Interviewer: A leucine sits in the middle of this site, in the loop between a helix and a strand of the target, an AsnC family transcriptional regulator. The binder is a nanobody, numbered sequentially along its chain.

The target is: MPKAKLDAIDQRIIGELQADARLSNVELADRVGLSPSPCLRRVKRLEQEGIIQGYRAVLNRDGVGLGFSAFLAIKIEGHANEHAVAFEDTVCAMPEVLACHLVSGDSDYLLEVVTADLEHYRQFLVERLLNLPIVREVKSNIAIQTRKAAAALPLTHAP

The starting nanobody is: QVQLVESGGALVQPGGSLRLSCAASGFTAPTLLMSWYRQAPGKEREWVAAIYVANGRISYEDSVKGRFTISRDDARNTVYLQMNSLKPEDTAVYYCARWTEPDFIYRSYWGQGTQVTVSS

Folding the sequences together gives this model.
């Protein structure tokens, strides 16, 4: 089922909000060429339709003591539906896991994990992840330096 | 060729004791973790006990604490599971597993399992 098409004003609204979600409705309306009431109605519709899924602060990971990031390519045993779902539920409940993707290629999942440092990362591995019986292989790529993160979605690619 | 071979599984009465062995050969990468798992009929495989090699830390699943002891003999490249006060719910195929850690690539290797049956 194709999703509802965003019009040009909708795209401008979410573009402005992706850059600065703390804009007042008056400021946002001015930037997109609307008066405040129709701007507010569009924003509420976008939220209600699930196009805007929420708002959250973007944190400096080093500033909050979570300066160690790693990307884990995981192979699991078998492909049984209920065993894979249980693995996904378990991993997605771990606060150290920021993202979990079912991926193509040689691995089954790609996780993004944050911890305070290398020692906490190894403890997470041996006590939380590697004990899961379905896990067969984990390739860890340590993020040496993050050059770009939390990027805005490029709305101009929607045909 | 990497190989793990479990032995020592048997039929025992409730309250009895059993010692499982897992002999390893062919490993060239450093070992991170040595573990025992078990799988009862019709159930999912579950973790039982582990040794973290770097600091010797040992951990057990709650239902076996105080009854099971994991240990190792590095000269024989063998890991043991001493099982005391055995109960019928301990009936399972027991597997040893070993994790290696070359250059942040973590791989598990598994034996074929040894059957433990606890019944009168």
């Amino acid at each position: 089922m194709p999703k509802a098409k965003l019009d040009a004003i909708d795209q401008r609204i979410i573009g402005e909000l992706q850059a600065d979600a703390r804009l007042s409705n008056v400021e946002l309306a001015d930037r997109v060429g609307l008066s405040p009431s129709p701007c507010l109605r569009r924003v509420k519709r976008l939220e209600q339709e699930g196009i805007i899924q929420g708002y959250r602060a973007v944190l400096n990971r080093d500033g909050v003591g979570l300066g160690f990031s790693a990307f884990l390519a995981i192979k699991i045993e078998g492909h049984a539906n209920e065993h894979a779902v249980a693995f996904e539920d378990t991993v997605c409940a771990m606060p150290e896991v920021l993202a979990c993707h079912l991926v193509s290629g040689d691995s089954d999942y790609l996780l993004e994990v944050v911890t305070a440092d290398l020692e906490h990362y190894r403890q997470f591995l041996v006590e939380r992840l590697l004990n899961l019986p379905i896990v067969r292989e984990v390739k860890s790529n340590i993020a040496i330096q993050t050059r770009k993160a939390a990027a805005a979605l490029p709305l101009t690619h929607a045909p | 060729q990497v190989q793990l071979v479990e032995s020592g599984g048997a039929l025992v009465q409730p309250g009895g004791s059993l010692r499982l062995s897992c002999a390893a050969s062919g490993f060239t990468a450093p070992t991170l973790l040595m573990s025992w798992y078990r799988q009862a009929p019709g159930k999912e495989r579950e973790w039982v006990a582990a040794i973290y090699v770097a600091n010797g830390r040992i951990s057990y699943e709650d239902s076996v604490k105080g009854r099971f002891t994991i240990s190792r003999d590095d000269a024989r490249n063998t890991v043991y599971l001493q099982m005391n006060s055995l109960k019928p719910e301990d009936t399972a195929v027991y597997y040893c597993a070993r994790w290696t850690e070359p250059d942040f690539i973590y791989r598990s290797y598994w034996g074929q399992g040894t059957q433990v049956t606890v019944s009168s």

Designer: That is the target's Leu130. The nanobody's CDR3 loop pairs with the neighbouring strand, while CDR1 and CDR2 meet the helix. Every structure and binding effect here is computed, and would take an experiment to confirm.

Interviewer: Is serine in place of the nanobody's Trp99 bad news for binding?

Designer: Yes, very bad news in the prediction. This CDR3 tryptophan rests against the target's Leu130, Val135 and Arg136. Serine is probably too small to cover that surface, and the mutant has no reliable docked position.

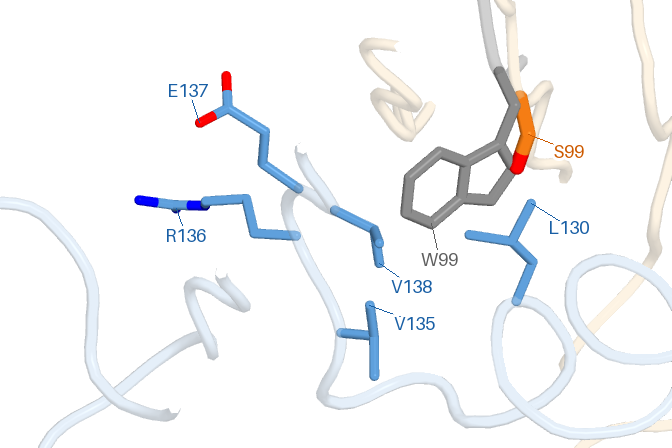
Serine (orange) replaces Trp99 (gray), with target residues in blue, including Leu130, Val135 and Arg136. In every panel, a dashed line is a polar contact in that particular model; the text follows the consensus of the predictions, so the two can differ.

Interviewer: Does arginine in place of Phe104, also in CDR3, make a weaker binder?

Designer: No, predicted binding is essentially unchanged, so the starting design remains the incumbent. Phenylalanine shares a backbone hydrogen bond with the target's Ser140, whereas arginine only grazes Val138 and Ser140. Framework hydrogen bonds from Tyr37 to the target's Leu130 and from Trp47 to its Asn131 also go, at no evident cost.

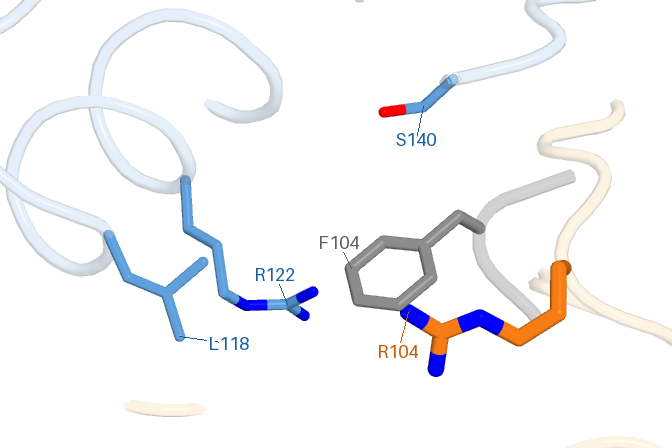
Arginine replaces Phe104, shown with the target's Leu118, Arg122 and Ser140.

Interviewer: Does methionine in place of Trp99 make the nanobody stickier?

Designer: No, far less sticky as modelled, with no convincing bound arrangement. Methionine is hydrophobic, but its thin, flexible chain apparently cannot replace a broad ring against the target's Leu130 and Val135.

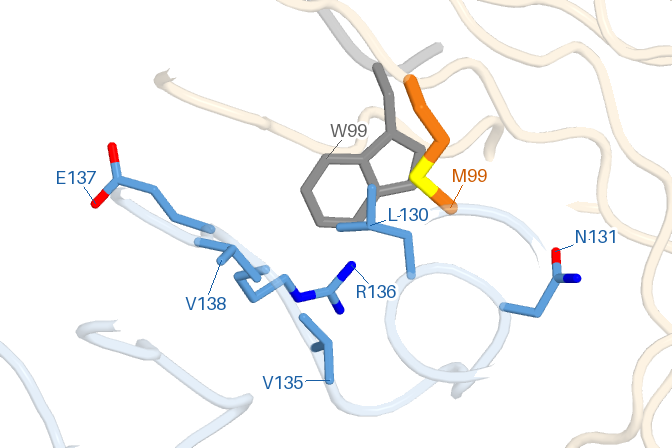
Methionine replaces Trp99 beside the target's Leu130, Val135 and Arg136.

Interviewer: Does tyrosine in place of Ser108 reduce the nanobody's hold?

Designer: Yes, the computed hold drops sharply. This CDR3 serine hydrogen-bonds to the backbone of the target's Arg136 through both its own backbone and its hydroxyl. Tyrosine yields no trustworthy complex, perhaps because its ring is too bulky where the chains run so close.

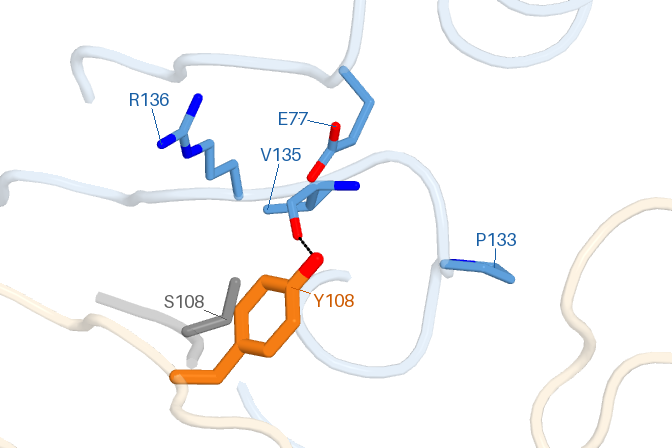
Tyrosine replaces Ser108 near the target's Pro133, Val135 and Arg136.

Interviewer: Would ordering leucine in place of Arg107 give me a better binder?

Designer: No, an equivalent one is predicted, so arginine stays. In CDR3 it forms a salt bridge with the target's Glu137 but also lies near the positive Lys139. Leucine still touches Glu137, and losing an attraction and a repulsion together may even out.

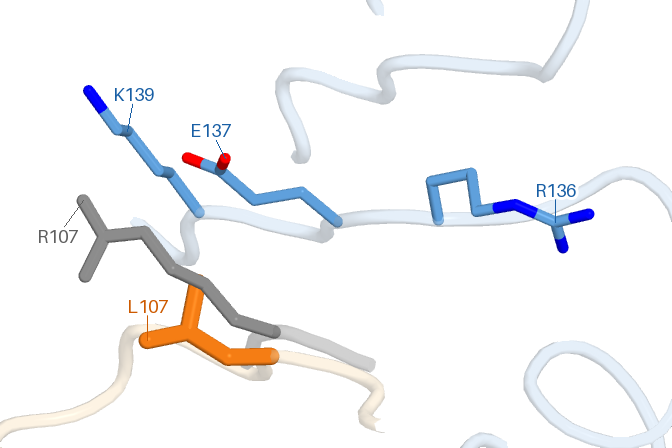
Leucine replaces Arg107 alongside the target's Arg136, Glu137 and Lys139.

Interviewer: Could glutamine in place of Trp99 give the nanobody a tighter hold?

Designer: No, a much looser one is expected, without a dependable docking. Glutamine offers length and hydrogen bonding, but taken with serine and methionine, it suggests that the patch around the target's Leu130 needs a large, flat hydrophobic face.

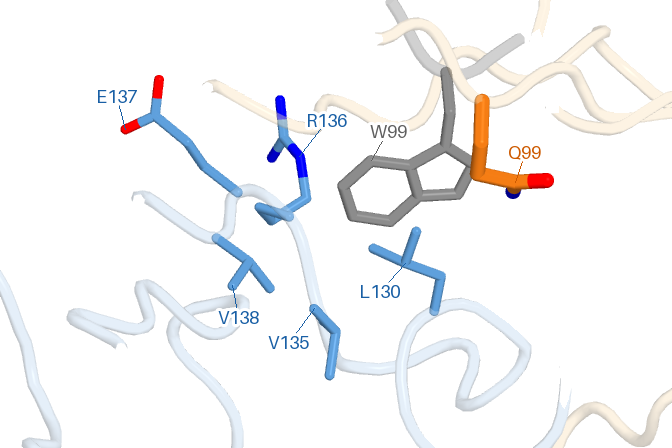
Glutamine replaces Trp99 next to the target's Leu130, Val135 and Arg136.

Interviewer: Is leucine in place of the nanobody's Ser108 bad news?

Designer: Yes, predicted binding is worse, though less so than with tyrosine. Leucine keeps the backbone pairing with the target's Arg136 and leans on that residue, but loses the hydroxyl's bond. The nanobody's Leu33 gains contact with the target's Leu130, while framework contacts to its Asn131 and Pro133 are lost. A small polar side chain seems to fit best.

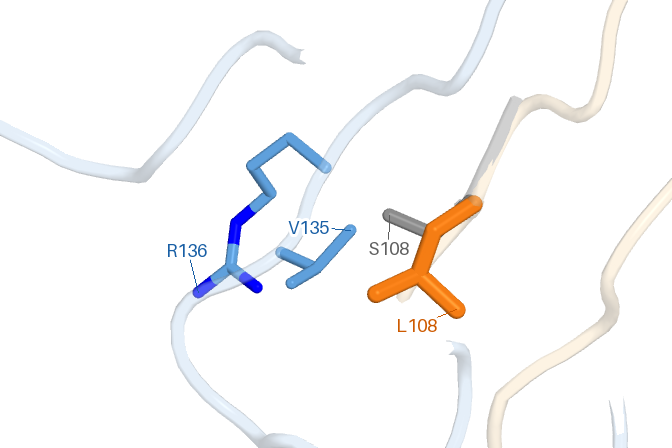
Leucine replaces Ser108 beside the target's Val135 and Arg136.

Interviewer: Does glutamate in place of Tyr106 in CDR3 weaken the binder?

Designer: Yes, it is computed to be far weaker. Tyrosine lies against the target's Leu125 and Val138 and pairs with the Val138 backbone. The mutant cannot be placed with confidence, plausibly because burying a charge among those hydrophobic side chains is costly.

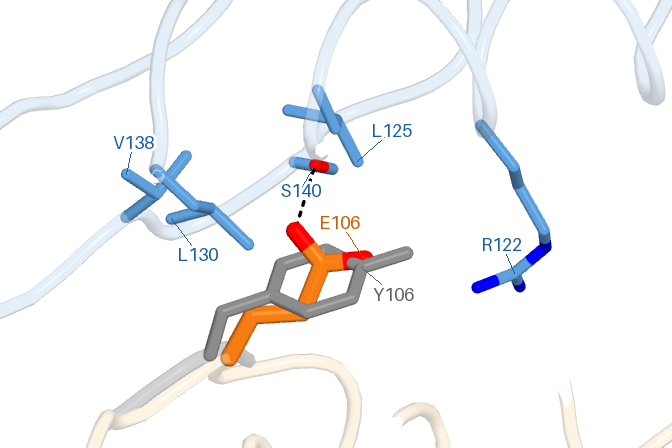
Glutamate replaces Tyr106 among the target's Leu125, Leu130 and Val138.

Interviewer: Does isoleucine in place of Leu32 in CDR1 make it stickier?

Designer: Yes, stickier by prediction, and this mutant becomes the incumbent. Leucine rests on the target's Val126, while isoleucine only brushes Val126 and Leu130. Hydrogen bonds from Tyr37 to the target's Leu130 and from Trp47 to its Asn131 disappear too, so the contacts don't explain the gain.

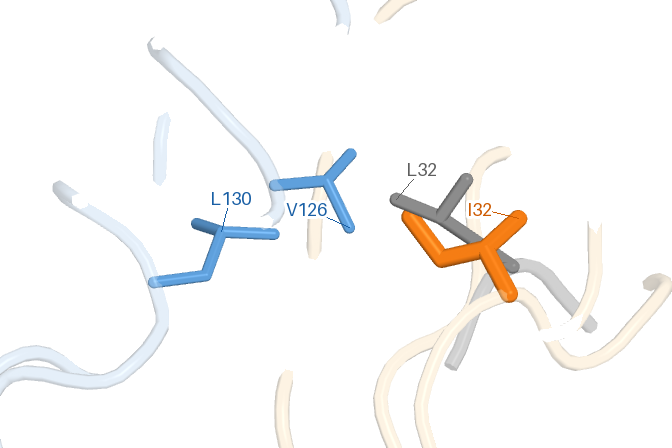
Isoleucine replaces Leu32 near the target's Val126 and Leu130.

Interviewer: Does isoleucine in place of the neighbouring Thr31 reduce the hold?

Designer: No, the modelled hold is about the same, and threonine stays. Neither side chain touches the target consistently, which probably explains the indifference.

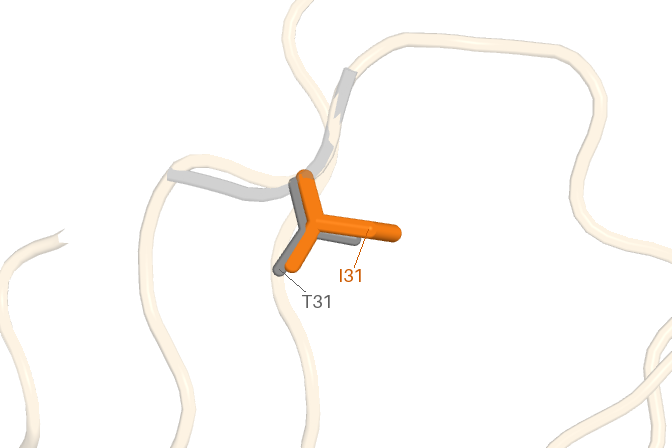
Isoleucine replaces Thr31, with no target residue close enough to draw.

Interviewer: Would glycine in place of Phe104 give me a better binder than I have now?

Designer: Yes, a better one is predicted, and the mutation is carried forward. In the incumbent, phenylalanine touches the target's Ser140 and Ile142. Glycine gives up that packing but keeps the backbone bond to Ser140. Its flexibility might let the loop settle more comfortably, although the contacts alone don't show why it helps.

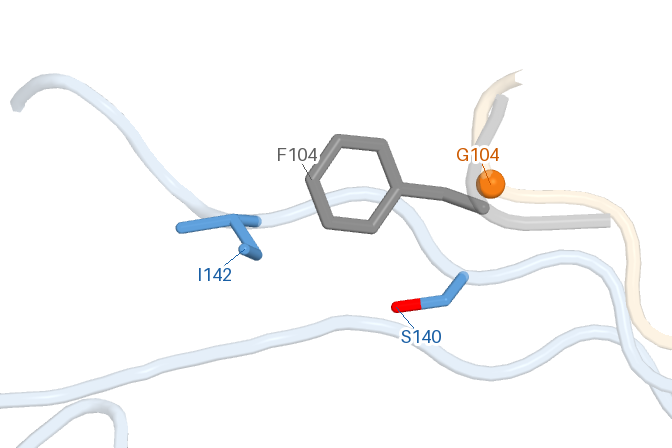
Glycine replaces Phe104 beside the target's Ser140 and Ile142.

Interviewer: Could aspartate in place of Pro102 in CDR3 tighten the hold?

Designer: Yes, the computed hold is tighter, making this the incumbent. Neither residue has a lasting contact with the target, and the nanobody's Ile105 stops touching the target's Glu137. Any explanation, such as releasing proline's backbone constraint or adding a negative charge, is a guess.

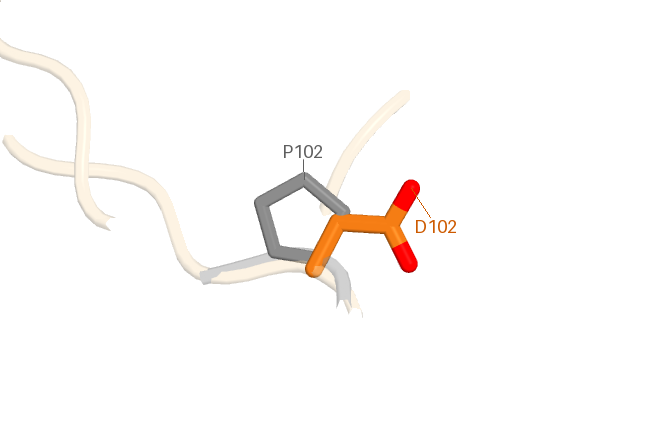
Aspartate replaces Pro102, with no target residue near enough to appear.

Interviewer: Is tyrosine in place of the nanobody's Ile32 bad news for binding?

Designer: Yes, bad news as predicted, so isoleucine stays. In the incumbent it rests on the target's Val126; tyrosine reaches Leu130 as well, and new hydrogen bonds to the target's backbone form elsewhere. However, the nanobody's Tyr52 loses the target's Glu127 and Asn131, and framework Glu44 loses the target's His83. The larger ring may shift how the nanobody sits.

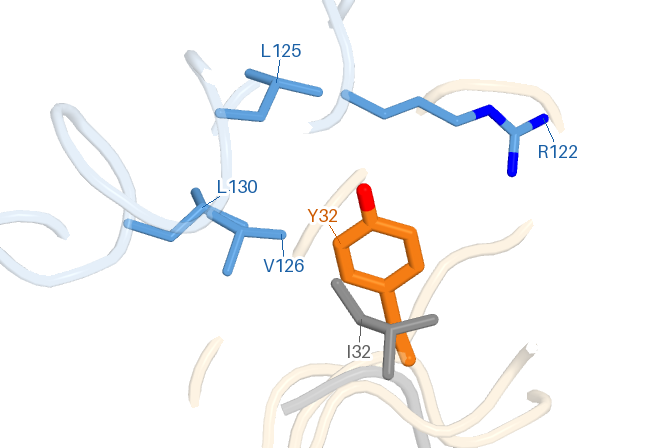
Tyrosine replaces Ile32 by the target's Leu125, Val126 and Leu130.

Interviewer: Does tryptophan in place of Gly104 make this a weaker binder?

Designer: No, expected binding is about unchanged, and glycine stays. Tryptophan keeps the backbone bond to the target's Ser140 and adds packing against Leu118, Tyr121, Ser140 and Ile142, while the nanobody's Tyr37 and Tyr106 give up some of theirs. With the smallest and largest residues faring alike, size alone cannot explain this position.

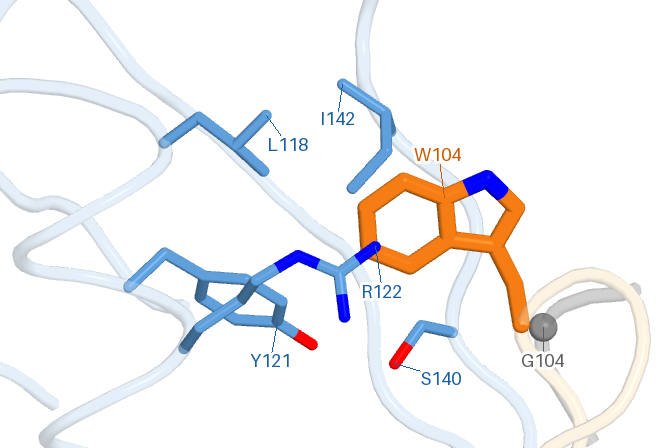
Tryptophan replaces Gly104 amid the target's Leu118, Tyr121, Ser140 and Ile142.

Interviewer: Does aspartate in place of Tyr52 in CDR2 make it stickier?

Designer: No, about equally sticky in the model, so tyrosine stays. It lies on the target's Val126 and Glu127 and hydrogen-bonds to Asn131. Aspartate keeps the Val126 contact and gains a salt bridge with the target's Arg122, but loses the Asn131 bond and sits near the negative Glu127. Those changes plausibly cancel.

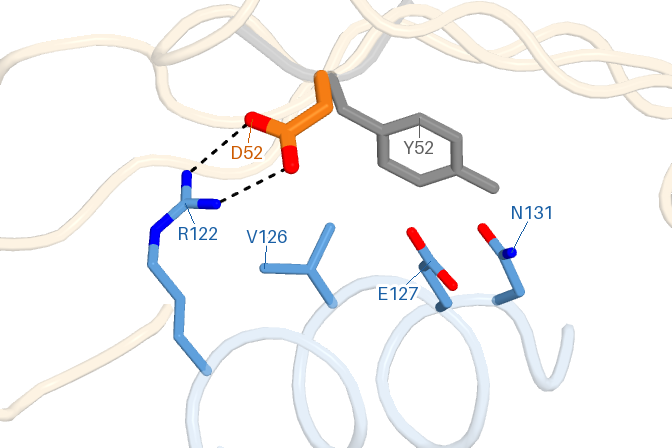
Aspartate replaces Tyr52 facing the target's Arg122, Val126, Glu127 and Asn131.

Interviewer: Which design ranks best overall?

Designer: The one with isoleucine in place of Leu32, aspartate in place of Pro102 and glycine in place of Phe104. It is predicted to bind far better than the start, with a confidently modelled interface.

Its sequence is: QVQLVESGGALVQPGGSLRLSCAASGFTAPTILMSWYRQAPGKEREWVAAIYVANGRISYEDSVKGRFTISRDDARNTVYLQMNSLKPEDTAVYYCARWTEDDGIYRSYWGQGTQVTVSS

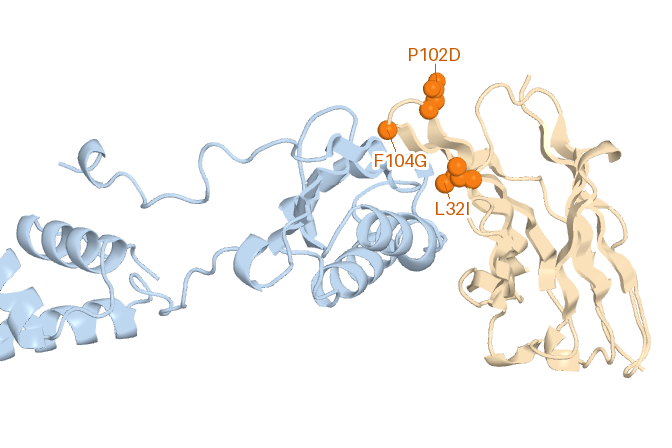
The whole final complex shows the target in pale blue and the nanobody in pale orange, with side chains that differ from the start as orange spheres.

Interviewer: What does this target want from a binder?

Designer: The predictions favor a CDR3 that pairs its backbone with the target's Arg136, Val138 and Ser140. It should carry tryptophan at 99 over the target's Leu130 and Val135, tyrosine at 106 against its Leu125 and Val138, and a small hydrogen-bonding serine at 108. They also favor isoleucine at the nanobody's position 32, beside the target's Val126, along with aspartate at 102 and glycine or tryptophan at 104. Positions 31, 52 and 107 each tolerate the one alternative tried. The things to avoid are smaller, non-aromatic side chains at 99, a negative charge at 106, bulk at 108 and a large ring at 32.